A proline in one of the target's helices, directly after a loop histidine, offers a small, rigid, nonpolar ring to an approaching binder. The target is a stress-response A/B barrel domain-containing protein from Burkholderiales, and the binder is a 93-residue helical minibinder. All structures and outcomes here come from computation rather than measurement.

Target sequence: MTIRHVVLWRLHQPTEAERFAQELRSCAGIVPGMLGFEVAARSAHIDGSADVCLIASFADEAALRAYEQHPLHRRVSAALAPVRRERHAMDFEVPA

Starting design: MKKKKSKKEKEAEKLIKELKEWQKRVDKLYMIYFQEKESMSKEELREILDVLKKALKYAEELLKFDVEDKRLLYKLIEAYRDMLEEIIKFIEK

Predicted complex (target, then binder):
């Protein structure tokens, strides 16, 4: 069973979405069990309620926890906290 | 594009390649530490510190060049220092 990690953010300033996404991309591949890592800012010409989306896949819960506790992830998350207005996340199991 | 690269640009590219290889080693070893630290010997823990110190050295050397996105490089350096401090404290407890 793999774990899908999905996060949607709304930002205080939506124009910062591409920079926000770039910061998140620095976390790609930081744990061995990360199977997929996609980050996108909302396309300006496509309507939507969220500004940034992350979709990641992990081999198991241990890989997800290692990602969440990784010092780079924590530093990036701390730097991004003042920029985000809302964060909504869902983790769920999918067949491998 | 067949632009000739300067000596400094070639040196920076070499450092980026070295850093990427050491990052892969750090990421593997830190995952093992995160999962198994209670069963690891002090010798095994010190080996992780050595790998971290080398990766940190390459990242710090890369700061001397005009590289794109230095902000992310600083965050990587800070993260590696966090890992060093964490593991040292764990060894010394």
């Amino acid at each position: 069973m793999t774990i899908r990690h999905v996060v949607l953010w709304r930002l205080h300033q939506p124009t910062e979405a591409e920079r926000f996404a770039q910061e998140l991309r620095s976390c790609a591949g930081i744990v061995p069990g990360m199977l997929g890592f996609e980050v996108a800012a909302r396309s300006a010409h496509i309507d939507g309620s969220a500004d940034v989306c992350l979709i990641a896949s992990f081999a198991d819960e241990a890989a997800l926890r290692a990602y969440e506790q990784h010092p780079l992830h924590r530093r990036v998350s701390a730097a991004l906290a003042p920029v985000r207005r809302e964060r909504h996340a869902m983790d769920f199991e999918v067949p491998a | 594009m067949k632009k000739k690269k300067s000596k400094k640009e070639k040196e920076a590219e070499k450092l980026i390649k070295e850093l990427k290889e050491w990052q892969k080693r750090v990421d593997k070893l830190y995952m093992i530490y995160f999962q198994e630290k209670e069963s690891m010997s002090k010798e095994e823990l010190r080996e992780i510190l050595d790998v971290l110190k080398k990766a940190l050295k390459y990242a710090e050397e890369l700061l001397k060049f005009d590289v794109e996105d230095k902000r992310l490089l600083y965050k990587l350096i800070e993260a590696y220092r966090d890992m060093l401090e964490e593991i040292i404290k764990f060894i010394e407890k």

In the starting model, binder Tyr30 on helix 1 and Met83 on helix 3 meet at that pair, target His70 and Pro71. Helix 1 also covers the target's Ile30 to Pro32 loop and the helix around Ala66, while helix 3 forms salt bridges with target Glu23 and Arg75. Each variant is compared with the reference, the best design so far, and its changes carry forward only if it becomes the new reference.

## Variant 1: K28V

K28V scores far below the starting design. Binder Lys28 only grazes target Pro32, yet with valine the complex cannot be modelled reliably. So marginal a contact does not explain the drop.

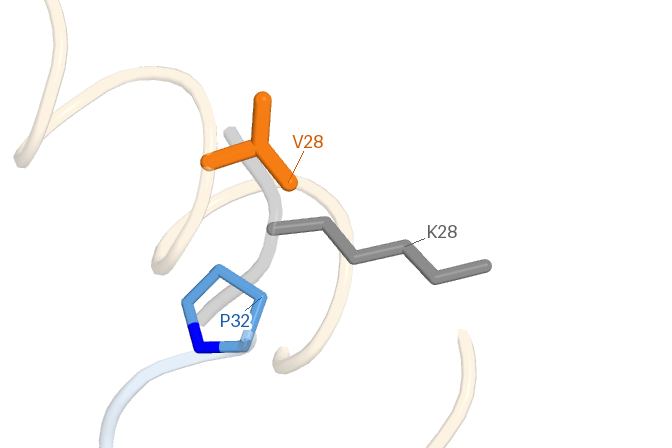
K28V beside target Pro32, with the old side chain in gray, the new one in orange and the target in blue. In every panel, a dashed line is a polar contact in that particular model; the text counts only contacts that most of the models share.

## Variant 2: M83Q

The predicted effect of M83Q is strongly negative. Binder Met83 lies against target His70 and Pro71, and the variant has no dependable placement. Glutamine has a similar length, but its polar amide is probably a poor partner for these rings.

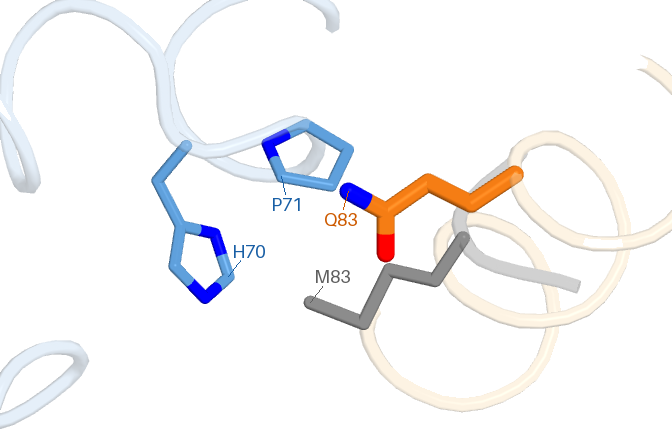
M83Q with target His70 and Pro71.

## Variant 3: F34I+D82G

F34I+D82G underperforms badly in silico. In the reference, binder Phe34 covers target Arg65, Ala66 and Gln69, while binder Asp82 touches target Pro71 and pairs with Arg75. The variant's docking is uncertain. Losing the aromatic face, losing the charge or loosening the helix with glycine could each contribute.

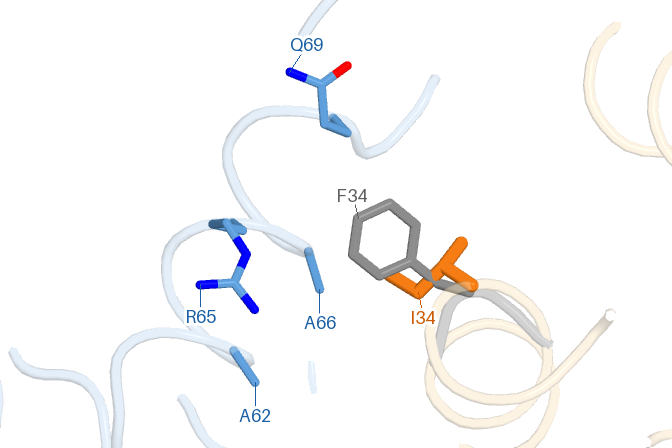
F34I laid onto the reference pose, near target Ala62, Arg65, Ala66 and Gln69.

## Variant 4: D27N

D27N scores above the starting design and becomes the reference. Like the aspartate before it, binder Asn27 rests on target Ile30, but it adds a hydrogen bond to the backbone of Gly29. An amide can donate to a loop carbonyl where a carboxylate cannot, which plausibly explains the gain.

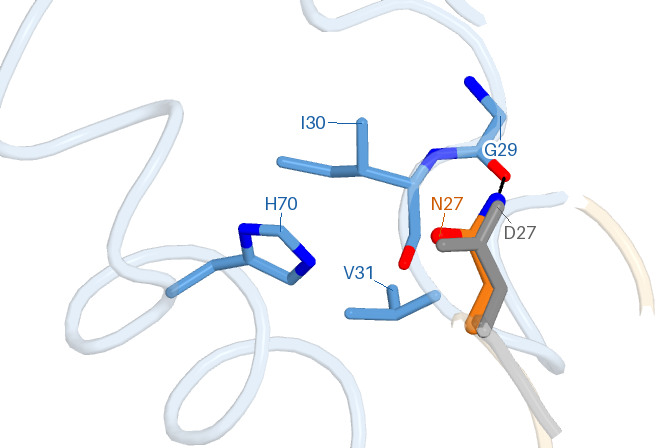
D27N among target Gly29, Ile30, Val31 and His70.

## Variant 5: F90H

F90H scores about level with the reference and is not kept. Neither side chain makes lasting contact with the target from this position near the binder's C-terminus.

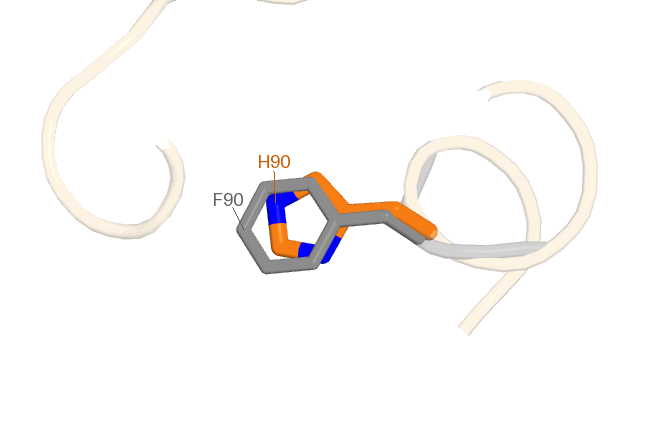
F90H, with no target residue close enough to draw.

## Variant 6: Q35L+D82N+M83Q+E86S

Q35L+D82N+M83Q+E86S scores far below the reference, and no reliable complex emerges. Binder Gln35 and Glu86 have little contact to lose. However, D82N removes the charge that pairs with target Arg75, and M83Q is already damaging alone, so these two are the likelier causes.

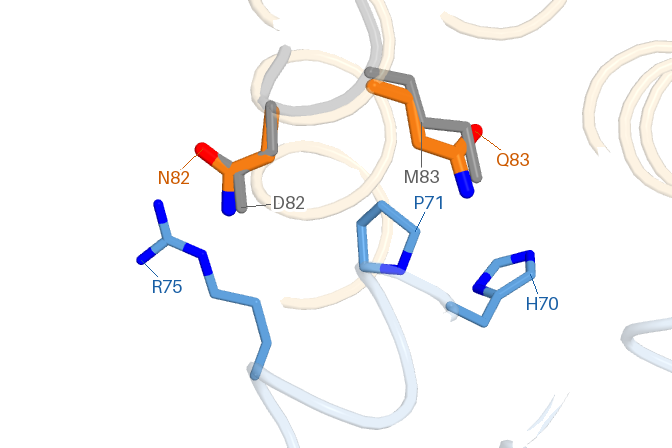
M83Q and D82N overlaid on the reference pose, with target His70, Pro71 and Arg75.

## Variant 7: L72S

L72S outperforms the reference in silico and is carried forward. Binder Leu72 sits against target Glu23 and Ser26, whereas serine only brushes Ser26. Less contact is favored here, perhaps because a small hydroxyl suits this polar patch better than a bulky hydrocarbon.

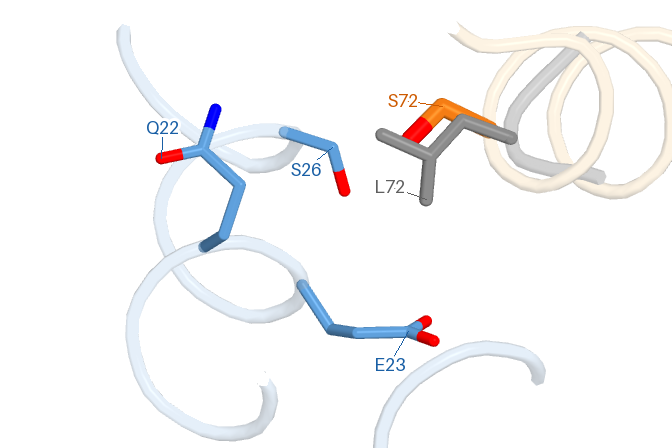
L72S facing target Gln22, Glu23 and Ser26.

## Variant 8: F34I+M83P

For F34I+M83P, the predicted effect is large and negative. The binder gives up its ring over target Arg65, Ala66 and Gln69 and its methionine at target His70 and Pro71, and it can no longer be placed with confidence. Proline may also distort helix 3, though the two changes are not separated.

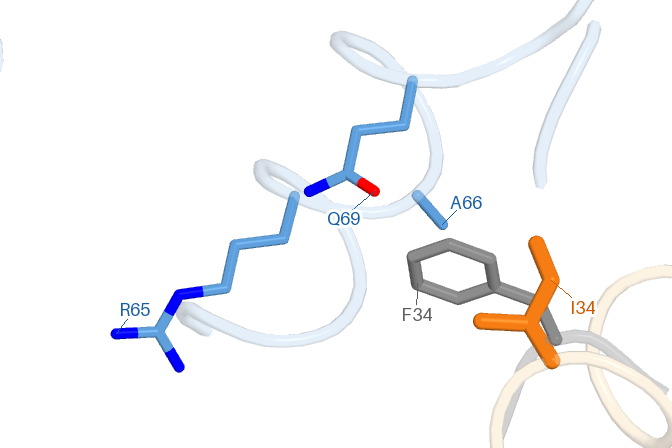
F34I superposed on the reference pose, beside target Arg65, Ala66 and Gln69.

## Variant 9: K75L

K75L has a positive predicted effect and joins the reference. Binder Lys75 forms a salt bridge with target Glu23 and touches Val76. Leucine gives up the bridge but nestles among target Glu23, Arg75, Val76 and Ala79, suggesting that nonpolar packing is worth more here. Binder Arg71 also no longer sits near the like charge of target Arg19, which may help.

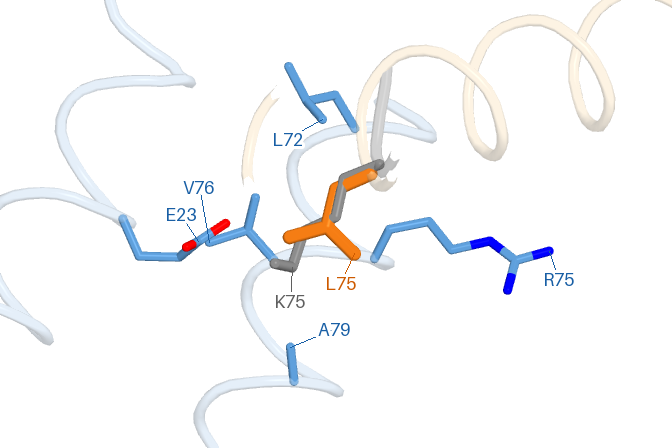
K75L with target Glu23, Leu72, Arg75, Val76 and Ala79.

## Variant 10: R71F+L75A

R71F+L75A scores above the reference, and both changes are kept. Binder position 71 trades its salt bridge with target Glu23 for a ring spanning Glu23, Val76 and Ala79. Binder Ala75 withdraws to light contact, and binder Ser72 gains a hydrogen bond to target Ser26. The phenylalanine appears to take over the patch that leucine covered, although neither change is tested alone.

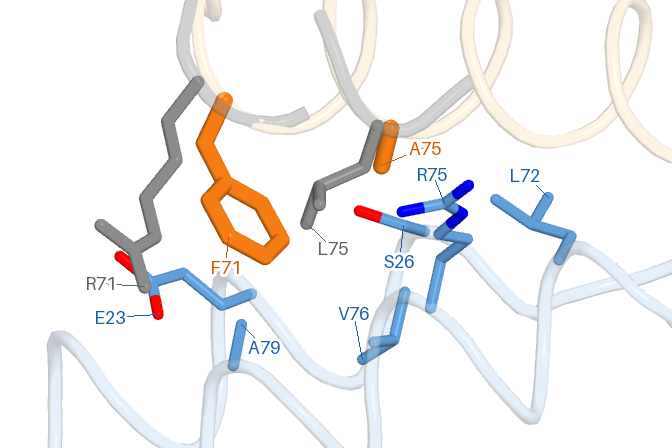
R71F and L75A near target Glu23, Ser26, Arg75, Val76 and Ala79.

## Variant 11: F71I+D82T+M83L+E86D

F71I+D82T+M83L+E86D underperforms by a wide margin in silico. Binder Ile71 keeps none of the ring's contacts. Binder Thr82 and Leu83 both touch target Pro71, but the salt bridge to target Arg75 and the position 83 contact with target His70 are gone. Binder Asp86 loses a faint contact, and Ser72 its hydrogen bond. New contacts from binder Tyr30 to target Val31 and Ala66 evidently do not compensate.

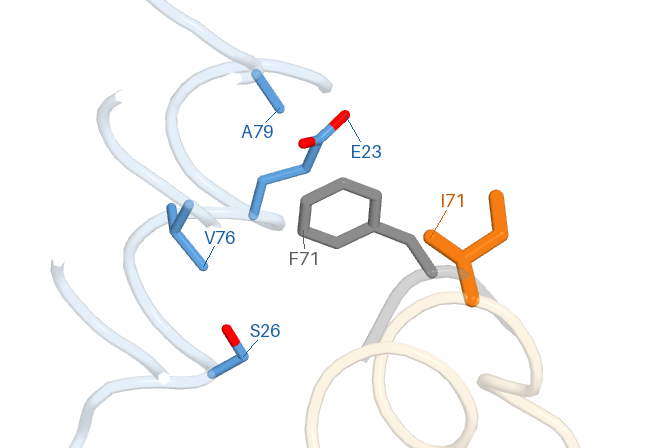
F71I with target Glu23, Ser26, Val76 and Ala79.

## Variant 12: F71V

F71V scores far below the reference. Valine still meets target Glu23 but falls short of Val76 and Ala79, suggesting that the ring's reach matters. Binder Ser72 shifts its hydrogen bonding from target Ser26 to Glu23, and binder Asp69 comes near that same glutamate, possibly adding repulsion.

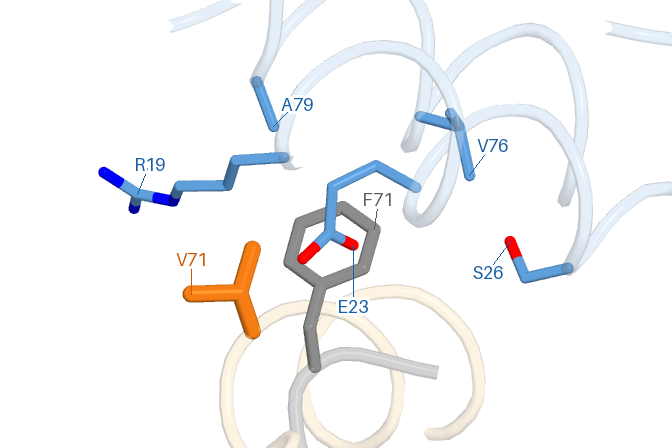
F71V amid target Arg19, Glu23, Ser26, Val76 and Ala79.

## Variant 13: Y30H+M83Y

The predicted effect of Y30H+M83Y is roughly neutral, so the reference stands. Originally, both binder residues touch target His70 and Pro71. Now binder His30 contacts target His70 and Ala66, hydrogen bonding to the latter's backbone, while binder Tyr83 covers Pro71. Binder Asn27 moves its hydrogen bond from target Gly29 to His70, and binder Glu86 pairs with target Arg74. Gains and losses seem to cancel.

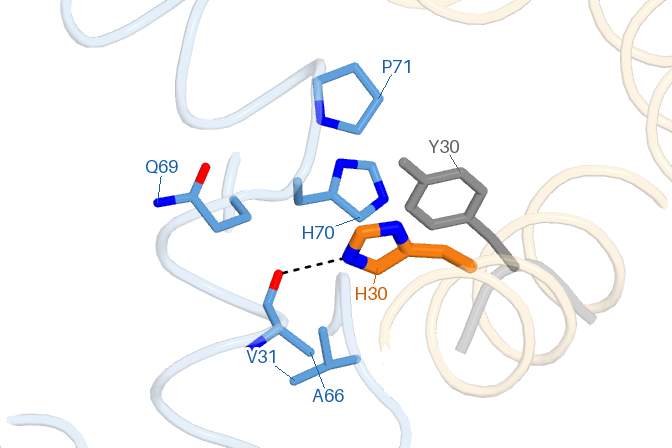
Y30H with target Val31, Ala66, Gln69, His70 and Pro71.

## Variant 14: E21K+K28V+M31Y+A75L

E21K+K28V+M31Y+A75L outperforms the reference in silico and replaces it. Binder Tyr31 keeps methionine's contacts with target Pro32 and Ala66 and adds Val31, while binder Gln35 gains a hydrogen bond to the backbone of target Ala62. Binder Leu75 again lies against target Glu23, Val76 and Ala79. Nearby, binder Phe71 releases target Val76, and binder Ser72 switches from target Ser26 to Glu23.

The fuller packing at binder positions 31 and 75 may be responsible, but no change is isolated. Binder Lys21 stays off the interface, and Val28 only skims target Pro32. The contacts do not show why K28V, so costly alone, is tolerated here.

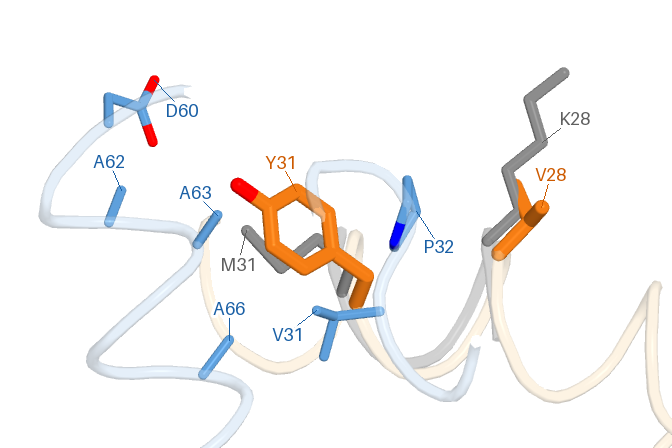
M31Y and K28V near target Val31, Pro32, Ala62, Ala63 and Ala66.

## Variant 15: K7I

K7I makes essentially no difference in silico and is not adopted. Binder position 7 lies away from the target with either side chain.

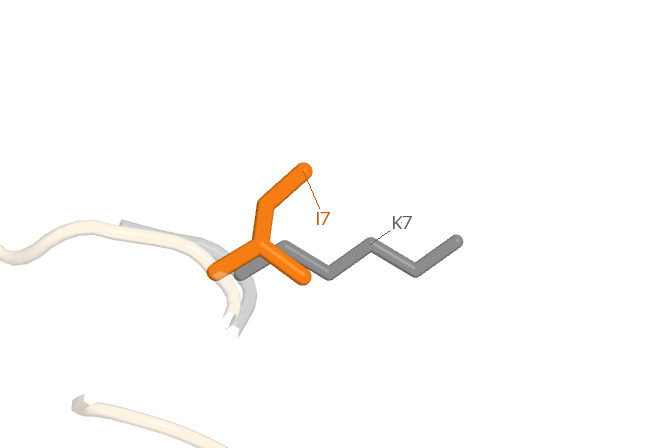
K7I, with no target residue within drawing range.

## Variant 16: Y31V+Q35N+L76V+E78R

Y31V+Q35N+L76V+E78R has a strongly negative predicted effect, and its binding mode is uncertain. The changes shorten binder Tyr31, which covers target Val31, Pro32 and Ala66, binder Gln35, which reaches target Ala62, and binder Leu76, which grazes target Leu72. E78R also turns a salt-bridge partner of target Arg75 into a like charge. Any of these could contribute.

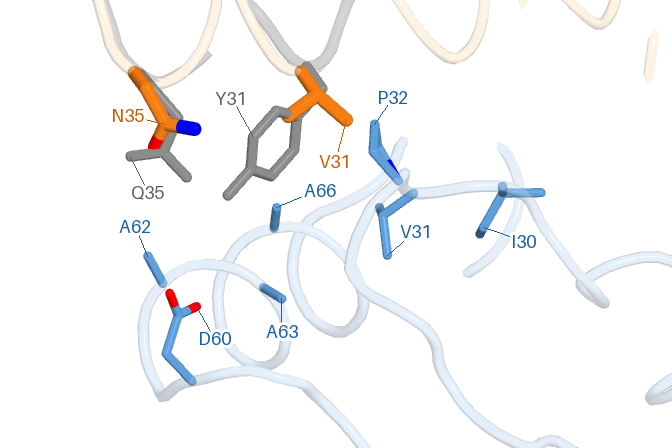
Y31V and Q35N laid onto the reference pose, near target Val31, Pro32, Ala62 and Ala66.

## The final design and what the target favors

The best design is variant 14, which scores far above the start. Its net changes are E21K+D27N+K28V+M31Y+R71F+L72S+K75L.

Final design: MKKKKSKKEKEAEKLIKELKKWQKRVNVLYYIYFQEKESMSKEELREILDVLKKALKYAEELLKFDVEDKFSLYLLIEAYRDMLEEIIKFIEK

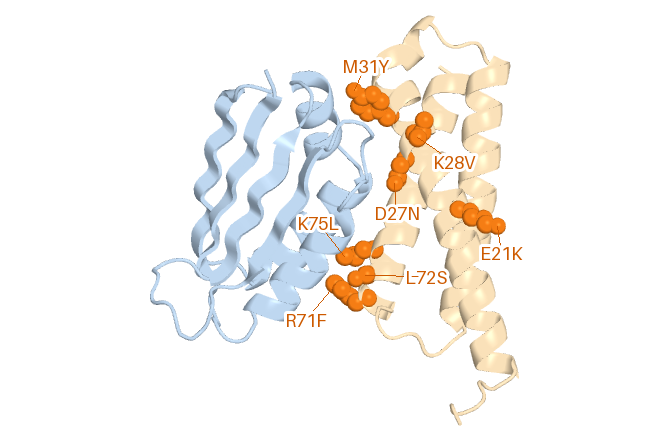
The whole final complex, with the target in pale blue, the binder in pale orange and side chains that differ from the start as orange spheres.

The predictions favor large, mostly nonpolar side chains over target His70 and Pro71, supplied by binder Tyr30 and Met83. Histidine and tyrosine at those positions do about as well as a pair. Along helix 1, the favored design places aromatic rings at binder positions 31 and 34, around target Ala66, and amides at 27 and 35 that hydrogen bond to the target backbone.

On helix 3, the models prefer binder Phe71 and Leu75 over the patch at target Val76 and Ala79, in place of the original salt bridges to Glu23. They also prefer a small polar residue at binder position 72. Binder Ala79 fits against target Pro71 and Leu72, and binder Glu78 and Asp82 pair with target Arg75. Keeping both acids looks prudent, although they are only altered alongside other changes.

The clearest things to avoid in the binder are glutamine at 83 and a short, branched side chain at 71. Isoleucine at 34 and proline at 83 are suspect from combinations alone, and valine at 28 is a risk that seems to depend on the surrounding sequence.